# Side-chain swaps in a nanobody against a nuclear transport factor 2 family protein

The starting design was a nanobody (VHH) modeled against a loop-rich surface of a nuclear transport factor 2 family protein from Pseudonocardiaceae. All structures were computed, so every effect on binding is a prediction rather than a measurement.

Target sequence: MGSLGELAAAHVRRFNEAVRTGDWSTFADGFTEDATVTFTGPPVPAMAGRAAIEAGYRSAPPDDTITALATREAGDQVEVAYAWDKAPGELAGTMTLQVANGLITRLAVRLD

Starting design: QVQLQESGGGLVQAGGSLRLSCAASGTFITILTMGWYRQAPGKERELVAGIFPNGVASYADSVKGRFTISRDNAKNTVYLQMNSLKPEDTAVYYCAVFVNDYSSPPPQNYYWGQGTQVTVSS

A model of the two together, with the target as the first chain:
Amino acid sequence: MGSLGELAAAHVRRFNEAVRTGDWSTFADGFTEDATVTFTGPPVPAMAGRAAIEAGYRSAPPDDTITALATREAGDQVEVAYAWDKAPGELAGTMTLQVANGLITRLAVRLD
Amino acid sequence: QVQLQESGGGLVQAGGSLRLSCAASGTFITILTMGWYRQAPGKERELVAGIFPNGVASYADSVKGRFTISRDNAKNTVYLQMNSLKPEDTAVYYCAVFVNDYSSPPPQNYYWGQGTQVTVSS
């Protein structure tokens, strides 16, 4: 697993820890100050900036942890196909992460 | 079991206004992200507006400044206020809630209303 793959795995660990603890501030620390999170499929408002990311996830926290099914690096981004732990092995969606200086600059989640 | 019921659609002249309502039962929307979608004939369903439980909302570029999504948690209802309507806004409008329901495979991620027709005449 390359360094982008390790950063994607760290993201999954931060997500899962935030689900377990309710601490979305630590989750948001994995993003740059001006990072964006977008979702394709669900009616999730786009989140622009670290504060909006924390507030959005805190407002509508997921009720399950996730497991990566596949991880692929492509240029400066990494894609993760994942499953919800309550439905193991079943594809839930795909995350695409762009990273700079060890922090996420863009997270795009596809659930369609 | 979640059920969503849209109302408020109809025929309106260009420049007019409509307010759509989506009443939810079988869940409390206070913790749910909800949205409005629309589908015109021959087109794919598109997200029009979404709203977090904390009230933060976003909009498709085509409706920004004209449409407002809001929630009334006491009434378990989400609204779409549509102002300055254009013929291009003609579509069936659907309310939806995004949830993870694992009670049977495949997991269910959305519950949808039946839709309400909005027709904007020139």

Numbering is sequential along each chain and follows no antibody scheme. The binder sat around the target's G41–M47 loop. Binder T33 in CDR1, framework residues Y37 and L47, and F98 in CDR3 surrounded target P43, while binder Y37 and Y110 hydrogen-bonded to the backbone of target G41. CDR2 spanned target P45 and S59, and CDR3 reached target W84.

1. The swap S58H replaced a CDR2 serine that rested against target P45. Our model estimated that it greatly diminished binding. The variant could not be placed reliably on the target, perhaps because an imidazole ring fitted poorly where the small serine had been.

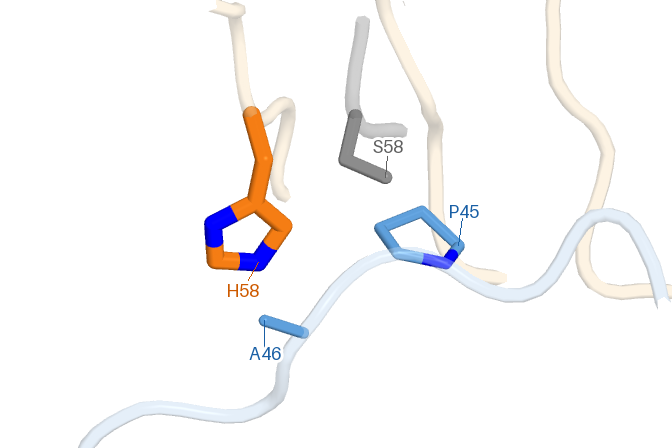
Binder swap S58H beside target P45 and A46, with the old side chain gray, the new one orange and target residues blue. Throughout, dashed lines are the polar contacts of just the one model drawn; the text follows the consensus of the predictions, so the two can differ.

2. S58A/N100F changed the same serine together with a CDR3 asparagine that lay against target W84. Modeling suggested that the binder lost much of its affinity. No dependable bound structure emerged. Both swaps removed hydrogen-bonding groups, which may have mattered, but their effects could not be separated.

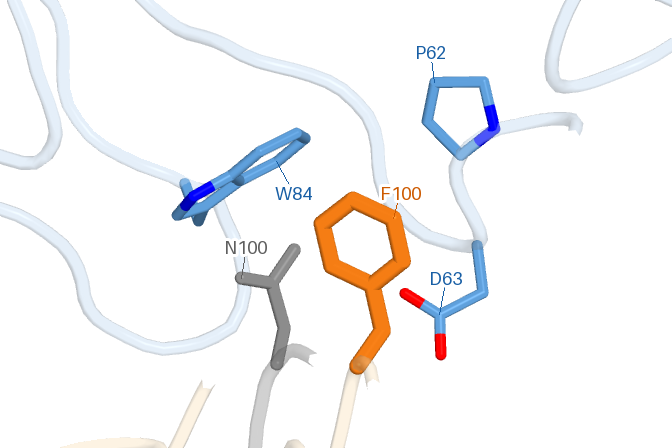
N100F overlaid on the earlier pose, near target P62, D63 and W84.

3. I51A/N54G altered two CDR2 residues: I51 grazed target P43 and P45, while N54 contacted target S59 and formed a backbone hydrogen bond with it. Predicted affinity decreased sharply relative to the best design so far, still the starting one. The new contacts were uncertain. Trimming an isoleucine and introducing a flexible glycine may have loosened CDR2.

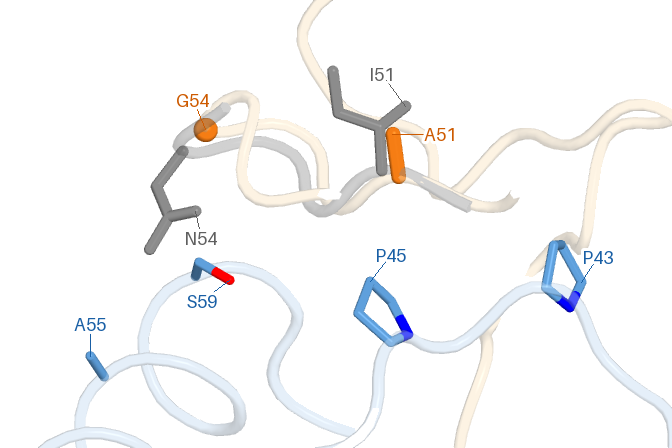
I51A/N54G with target P43, P45, A55 and S59.

4. F52L/N100Y replaced the CDR2 phenylalanine nestled among target V44, P45, M47, G56 and A60, and the asparagine beside target W84. The computed effect on binding was strongly unfavorable. The model settled on no clear arrangement. Leucine may have covered this largely nonpolar patch less well than a flat ring, although the bulkier residue at binder position 100 could also have been responsible.

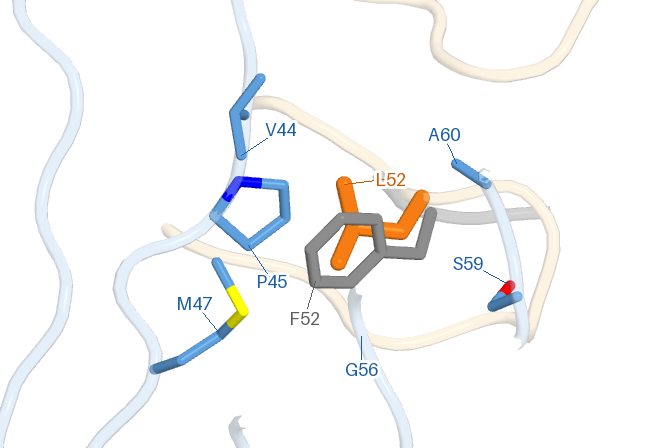
F52L overlaid on the earlier pose, among target V44, P45, M47, G56 and A60.

5. F52Y added a hydroxyl to that same ring between target P45 and A60. Against the best design so far, the variant was predicted to bind far more weakly. Its position on the target was unresolved, so contacts could not explain why so small a change cost so much in this sequence.

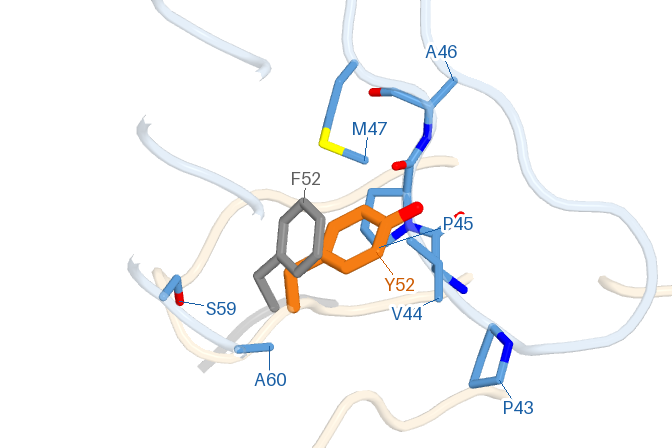
F52Y overlaid on the earlier pose, near target V44, P45, M47 and A60.

6. G35P/Y102N changed a CDR1 glycine in light contact with target P43 and a CDR3 tyrosine lying against target W84, K86 and A87. Our model estimated that the pair severely diminished binding. No trustworthy complex was obtained. Proline could have strained the binder's backbone, and asparagine offered less surface than the aromatic ring, but neither swap was isolated.

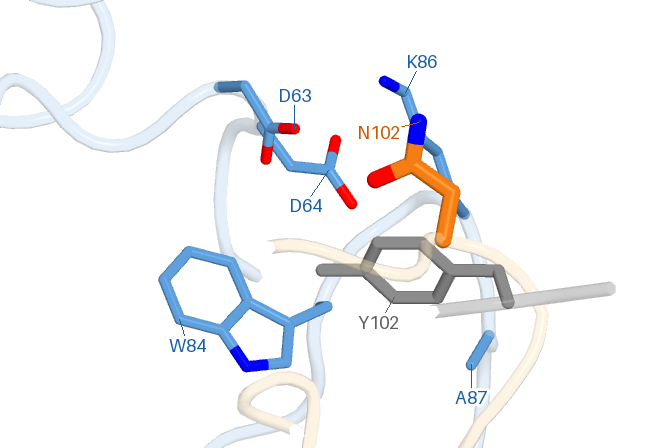
Y102N overlaid on the earlier pose, near target W84, K86 and A87.

7. F52I/N100Y again replaced the ring beside target V44 and M47 and the asparagine beside target W84. Modeling suggested a large loss of affinity. The interface could not be defined. Isoleucine may have been a poor substitute for the ring, but designs 4 and 7 shared N100Y, which could equally account for both results.

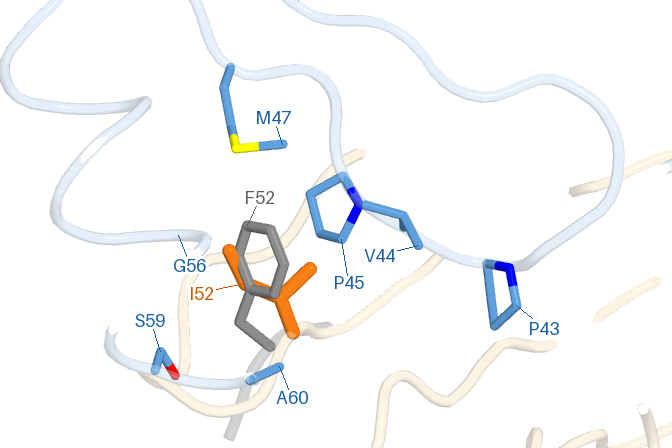
F52I overlaid on the earlier pose, among target V44, P45, M47, G56 and A60.

8. S58V put a branched, nonpolar side chain in place of the serine on target P45. Computed affinity fell steeply, and the starting design remained the best so far. Although the variant's contacts were unreliable, the result suggested that this position needed serine's small size or its hydroxyl more than added hydrophobic surface.

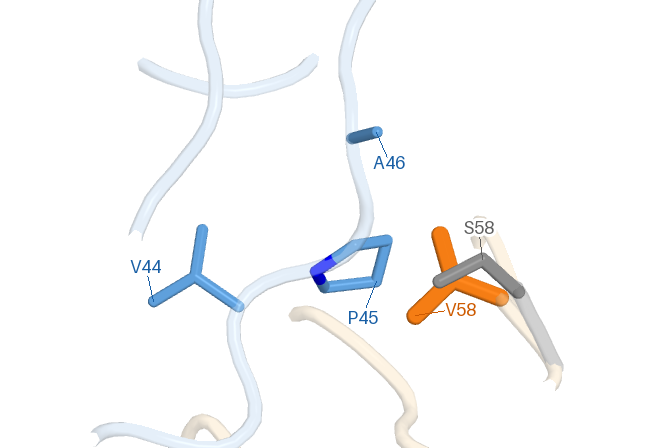
S58V overlaid on the earlier pose, beside target V44, P45 and A46.

9. I29V/P106R changed a CDR1 isoleucine with no persistent target contact and a CDR3 proline that brushed target E90. The predicted effect on binding was favorable, and both swaps were carried forward. Neither new residue touched the target consistently, so there was no evidence of a salt bridge from binder R106 to target E90. Direct contacts did not explain the gain, which may have arisen from altered loop shape or overall charge.

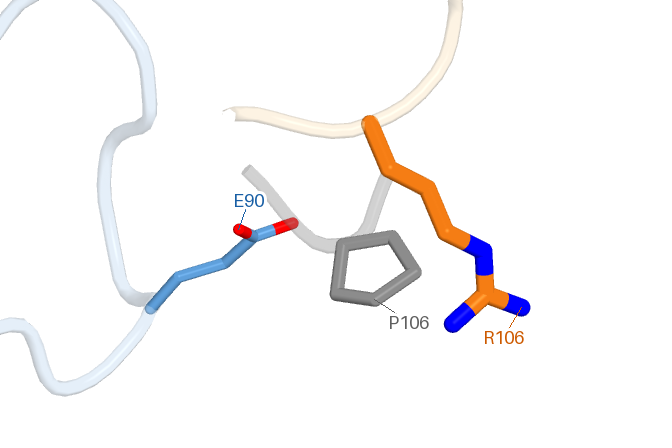
P106R with target E90.

10. G35D introduced a carboxylate at the CDR1 glycine that skimmed target P43. Compared with the best design so far, now carrying I29V/P106R, the variant was expected to bind much more weakly. It adopted no convincing bound position. There was probably little room for a side chain here, and burying a charge against proline would be costly.

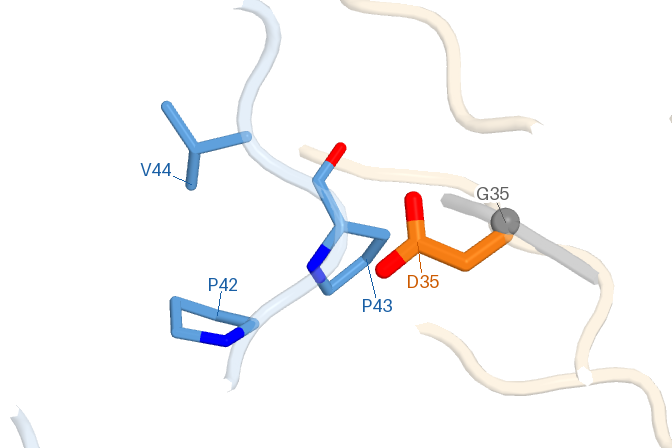
G35D overlaid on the earlier pose, beside target P42, P43 and V44.

11. F52Y was next made in the I29V/P106R background, where the phenylalanine still lay among target V44, P45, M47, G56 and A60. Our model estimated that it boosted binding, making this the best design so far. Tyrosine kept those contacts and added a hydrogen bond to the backbone of target P45. Binder T33 and N100 gained hydrogen bonds to the backbones of target P43 and P61, respectively. T33 also met target P45, while binder P53 lost contact with target A60. The new bonds plausibly helped, but the contrast with design 5 suggested that the effect depended on the surrounding sequence.

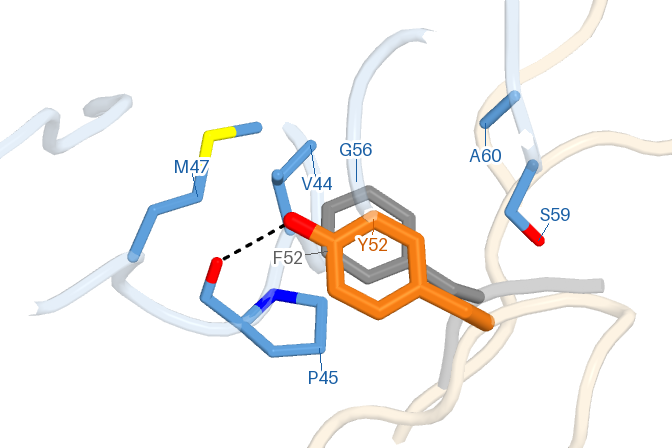
F52Y among target V44, P45, M47, G56 and A60.

12. T33W replaced the CDR1 threonine that hydrogen-bonded to the backbone of target P43 and touched V44 and P45. Modeling suggested that the binder lost a great deal of affinity. New contacts could not be assigned. The large indole probably neither fitted against the target loop nor reproduced the threonine's bond.

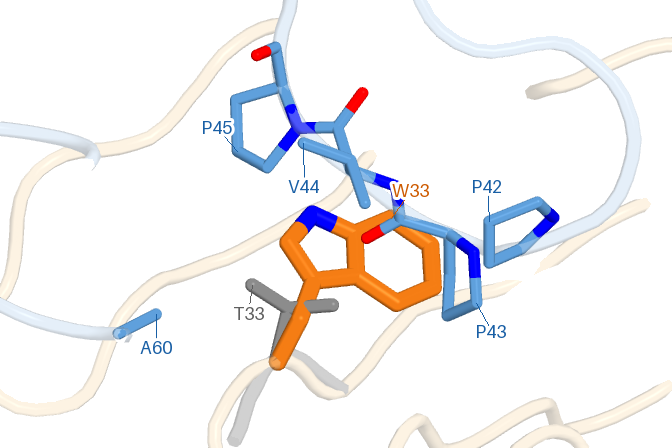
T33W overlaid on the earlier pose, beside target P43, V44 and P45.

13. G35S/Y52N changed the glycine at the edge of target P43 and the tyrosine that covered the patch around target V44 and bonded to P45. Predicted affinity dropped far below that of the best design so far. The bound geometry was left in doubt. Crowding at binder position 35, loss of the ring at 52, or both were plausible causes.

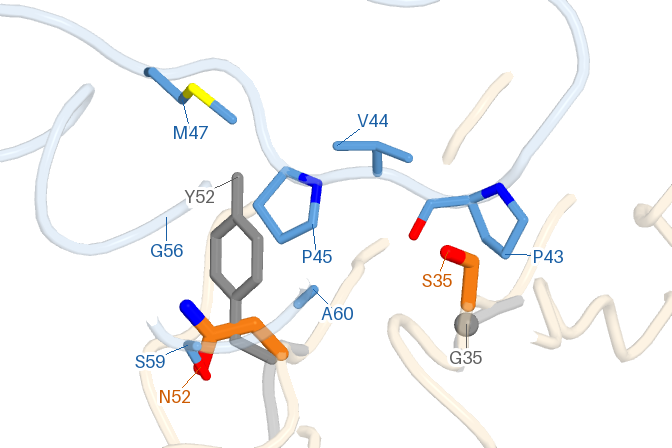
G35S/Y52N overlaid on the earlier pose, near target P43, V44, P45, M47 and A60.

14. Y52R exchanged only that tyrosine, seated between target P45, M47 and A60. The modeled effect on binding was highly unfavorable. No reliable interface resulted. A flexible, charged side chain was probably ill suited to a patch that offered no acidic partner.

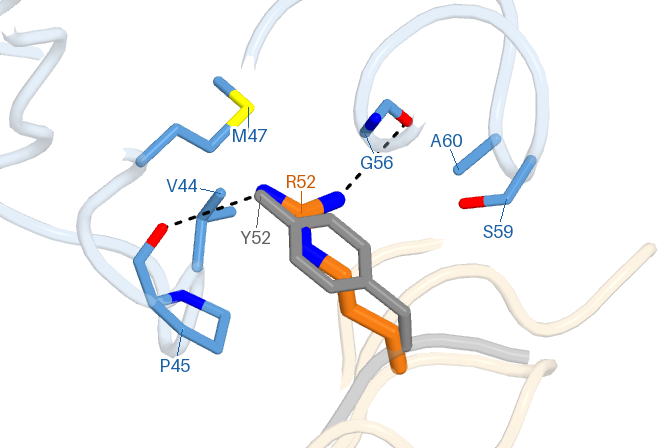
Y52R among target V44, P45, M47, G56 and A60.

15. S58I placed isoleucine at the CDR2 serine adjoining target P45. The variant was predicted to bind far less tightly than the best design so far. Isoleucine still touched P45, but binder Y37 lost its hydrogen bond to the backbone of target G41. The added bulk may have shifted how the target loop was seated, with consequences beyond the swap itself.

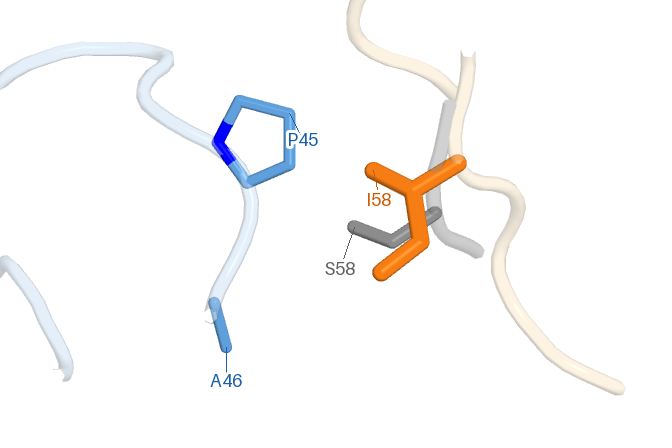
S58I beside target P45 and A46.

16. Y52F/P105W removed the hydroxyl from the tyrosine bonded to target P45 and replaced a CDR3 proline that lightly touched target K86 and A87. Our model estimated that the pair boosted binding, and both swaps were kept. F52 retained the ring's packing without the hydrogen bond, binder P53 regained target A60, and W105 made only glancing contact with target A87 and E90. Replacing proline may have let CDR3 settle differently, although neither swap could be credited alone.

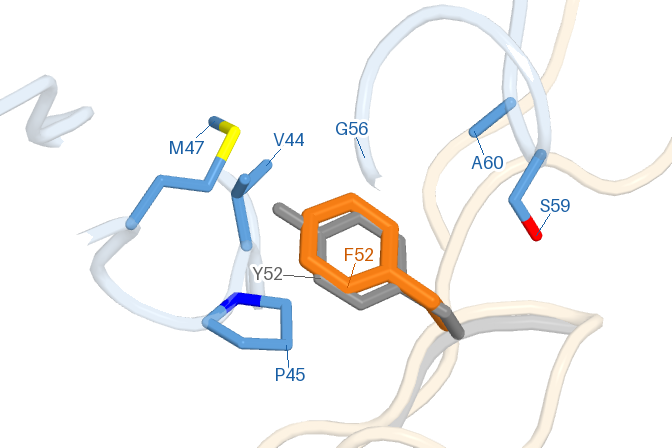
Y52F among target V44, P45, M47, G56 and A60.

17. F28I/V56N changed a CDR1 phenylalanine without lasting target contact and a CDR2 valine that grazed target P45. Modeling suggested that the binder retained about the same affinity, and the swaps were not carried forward. I28 likewise made no stable contact, and N56 only brushed target P45 and A55, so both positions were probably peripheral.

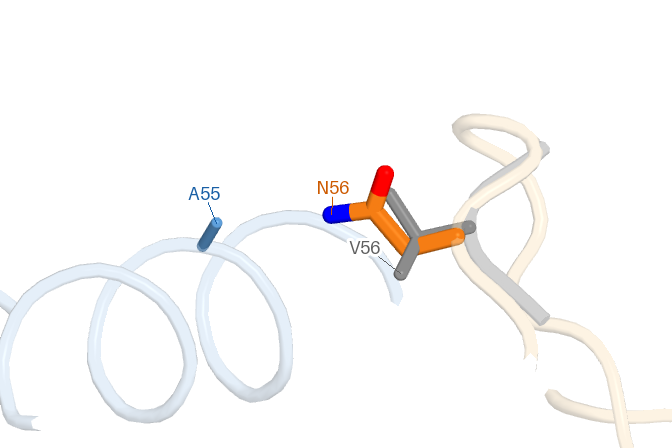
V56N with target A55.

18. A57I enlarged a CDR2 alanine in marginal contact with target P45. With the best design so far as reference, computed affinity decreased greatly. The model gave no firm placement. The branched side chain may have distorted CDR2 next to binder S58, but the slight original contact did not explain the loss.

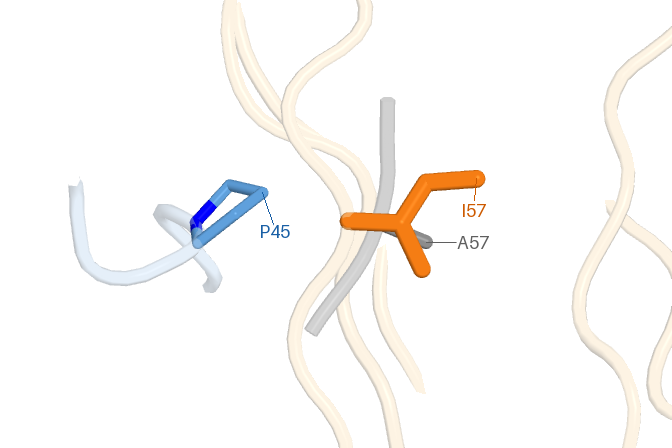
A57I overlaid on the earlier pose, beside target P45.

The best design overall was design 16, which was predicted to bind far better than the start. It carried I29V/P105W/P106R, position 52 having returned to phenylalanine.

Final design: QVQLQESGGGLVQAGGSLRLSCAASGTFVTILTMGWYRQAPGKERELVAGIFPNGVASYADSVKGRFTISRDNAKNTVYLQMNSLKPEDTAVYYCAVFVNDYSSWRPQNYYWGQGTQVTVSS

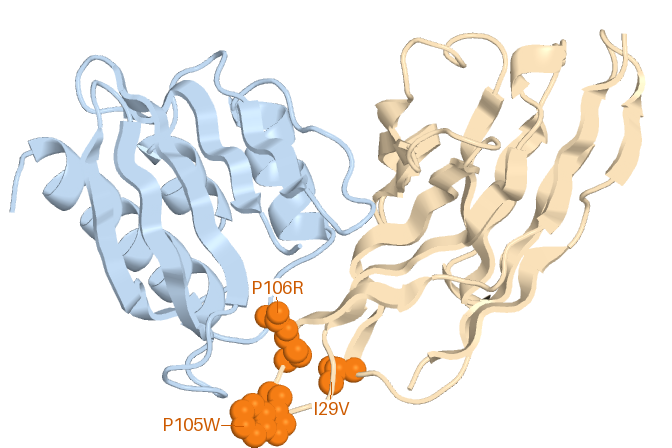
The final complex, with the target pale blue, the binder pale orange and side chains that differ from the start as orange spheres.

This complex was modeled with confidence, yet none of the three changed residues was a principal contact, which suggested that any contribution from them was indirect. In CDR3, P107 and Q108 now lay against target W84 in place of N100 and Y102. Binder N100 instead touched target D63 and hydrogen-bonded to the backbone of P61.

Overall, the predictions favored a binder that wrapped the target's proline-rich G41–M47 loop in nonpolar surface while hydrogen-bonding to its backbone. Binder Y37, L47, F98 and Y110 supplied much of that surface, with Y37 also bonding to target G41 and P42, although these positions were never varied. Binder position 52 appeared to need an aromatic ring, with tyrosine favorable in only one of two backgrounds. Small hydroxyl-bearing residues suited binder positions 33 and 58, which bonded to the backbones of target P43 and A46 in the final model. Glycine was favored at 35, while the support for asparagine at 54 and 100 came only from paired swaps and modeled contacts. The predictions argued against added bulk at binder positions 33, 57 and 58 and against the charged residues tried at 35 and 52, and favored keeping this core intact while varying the CDR3 residues at its edge.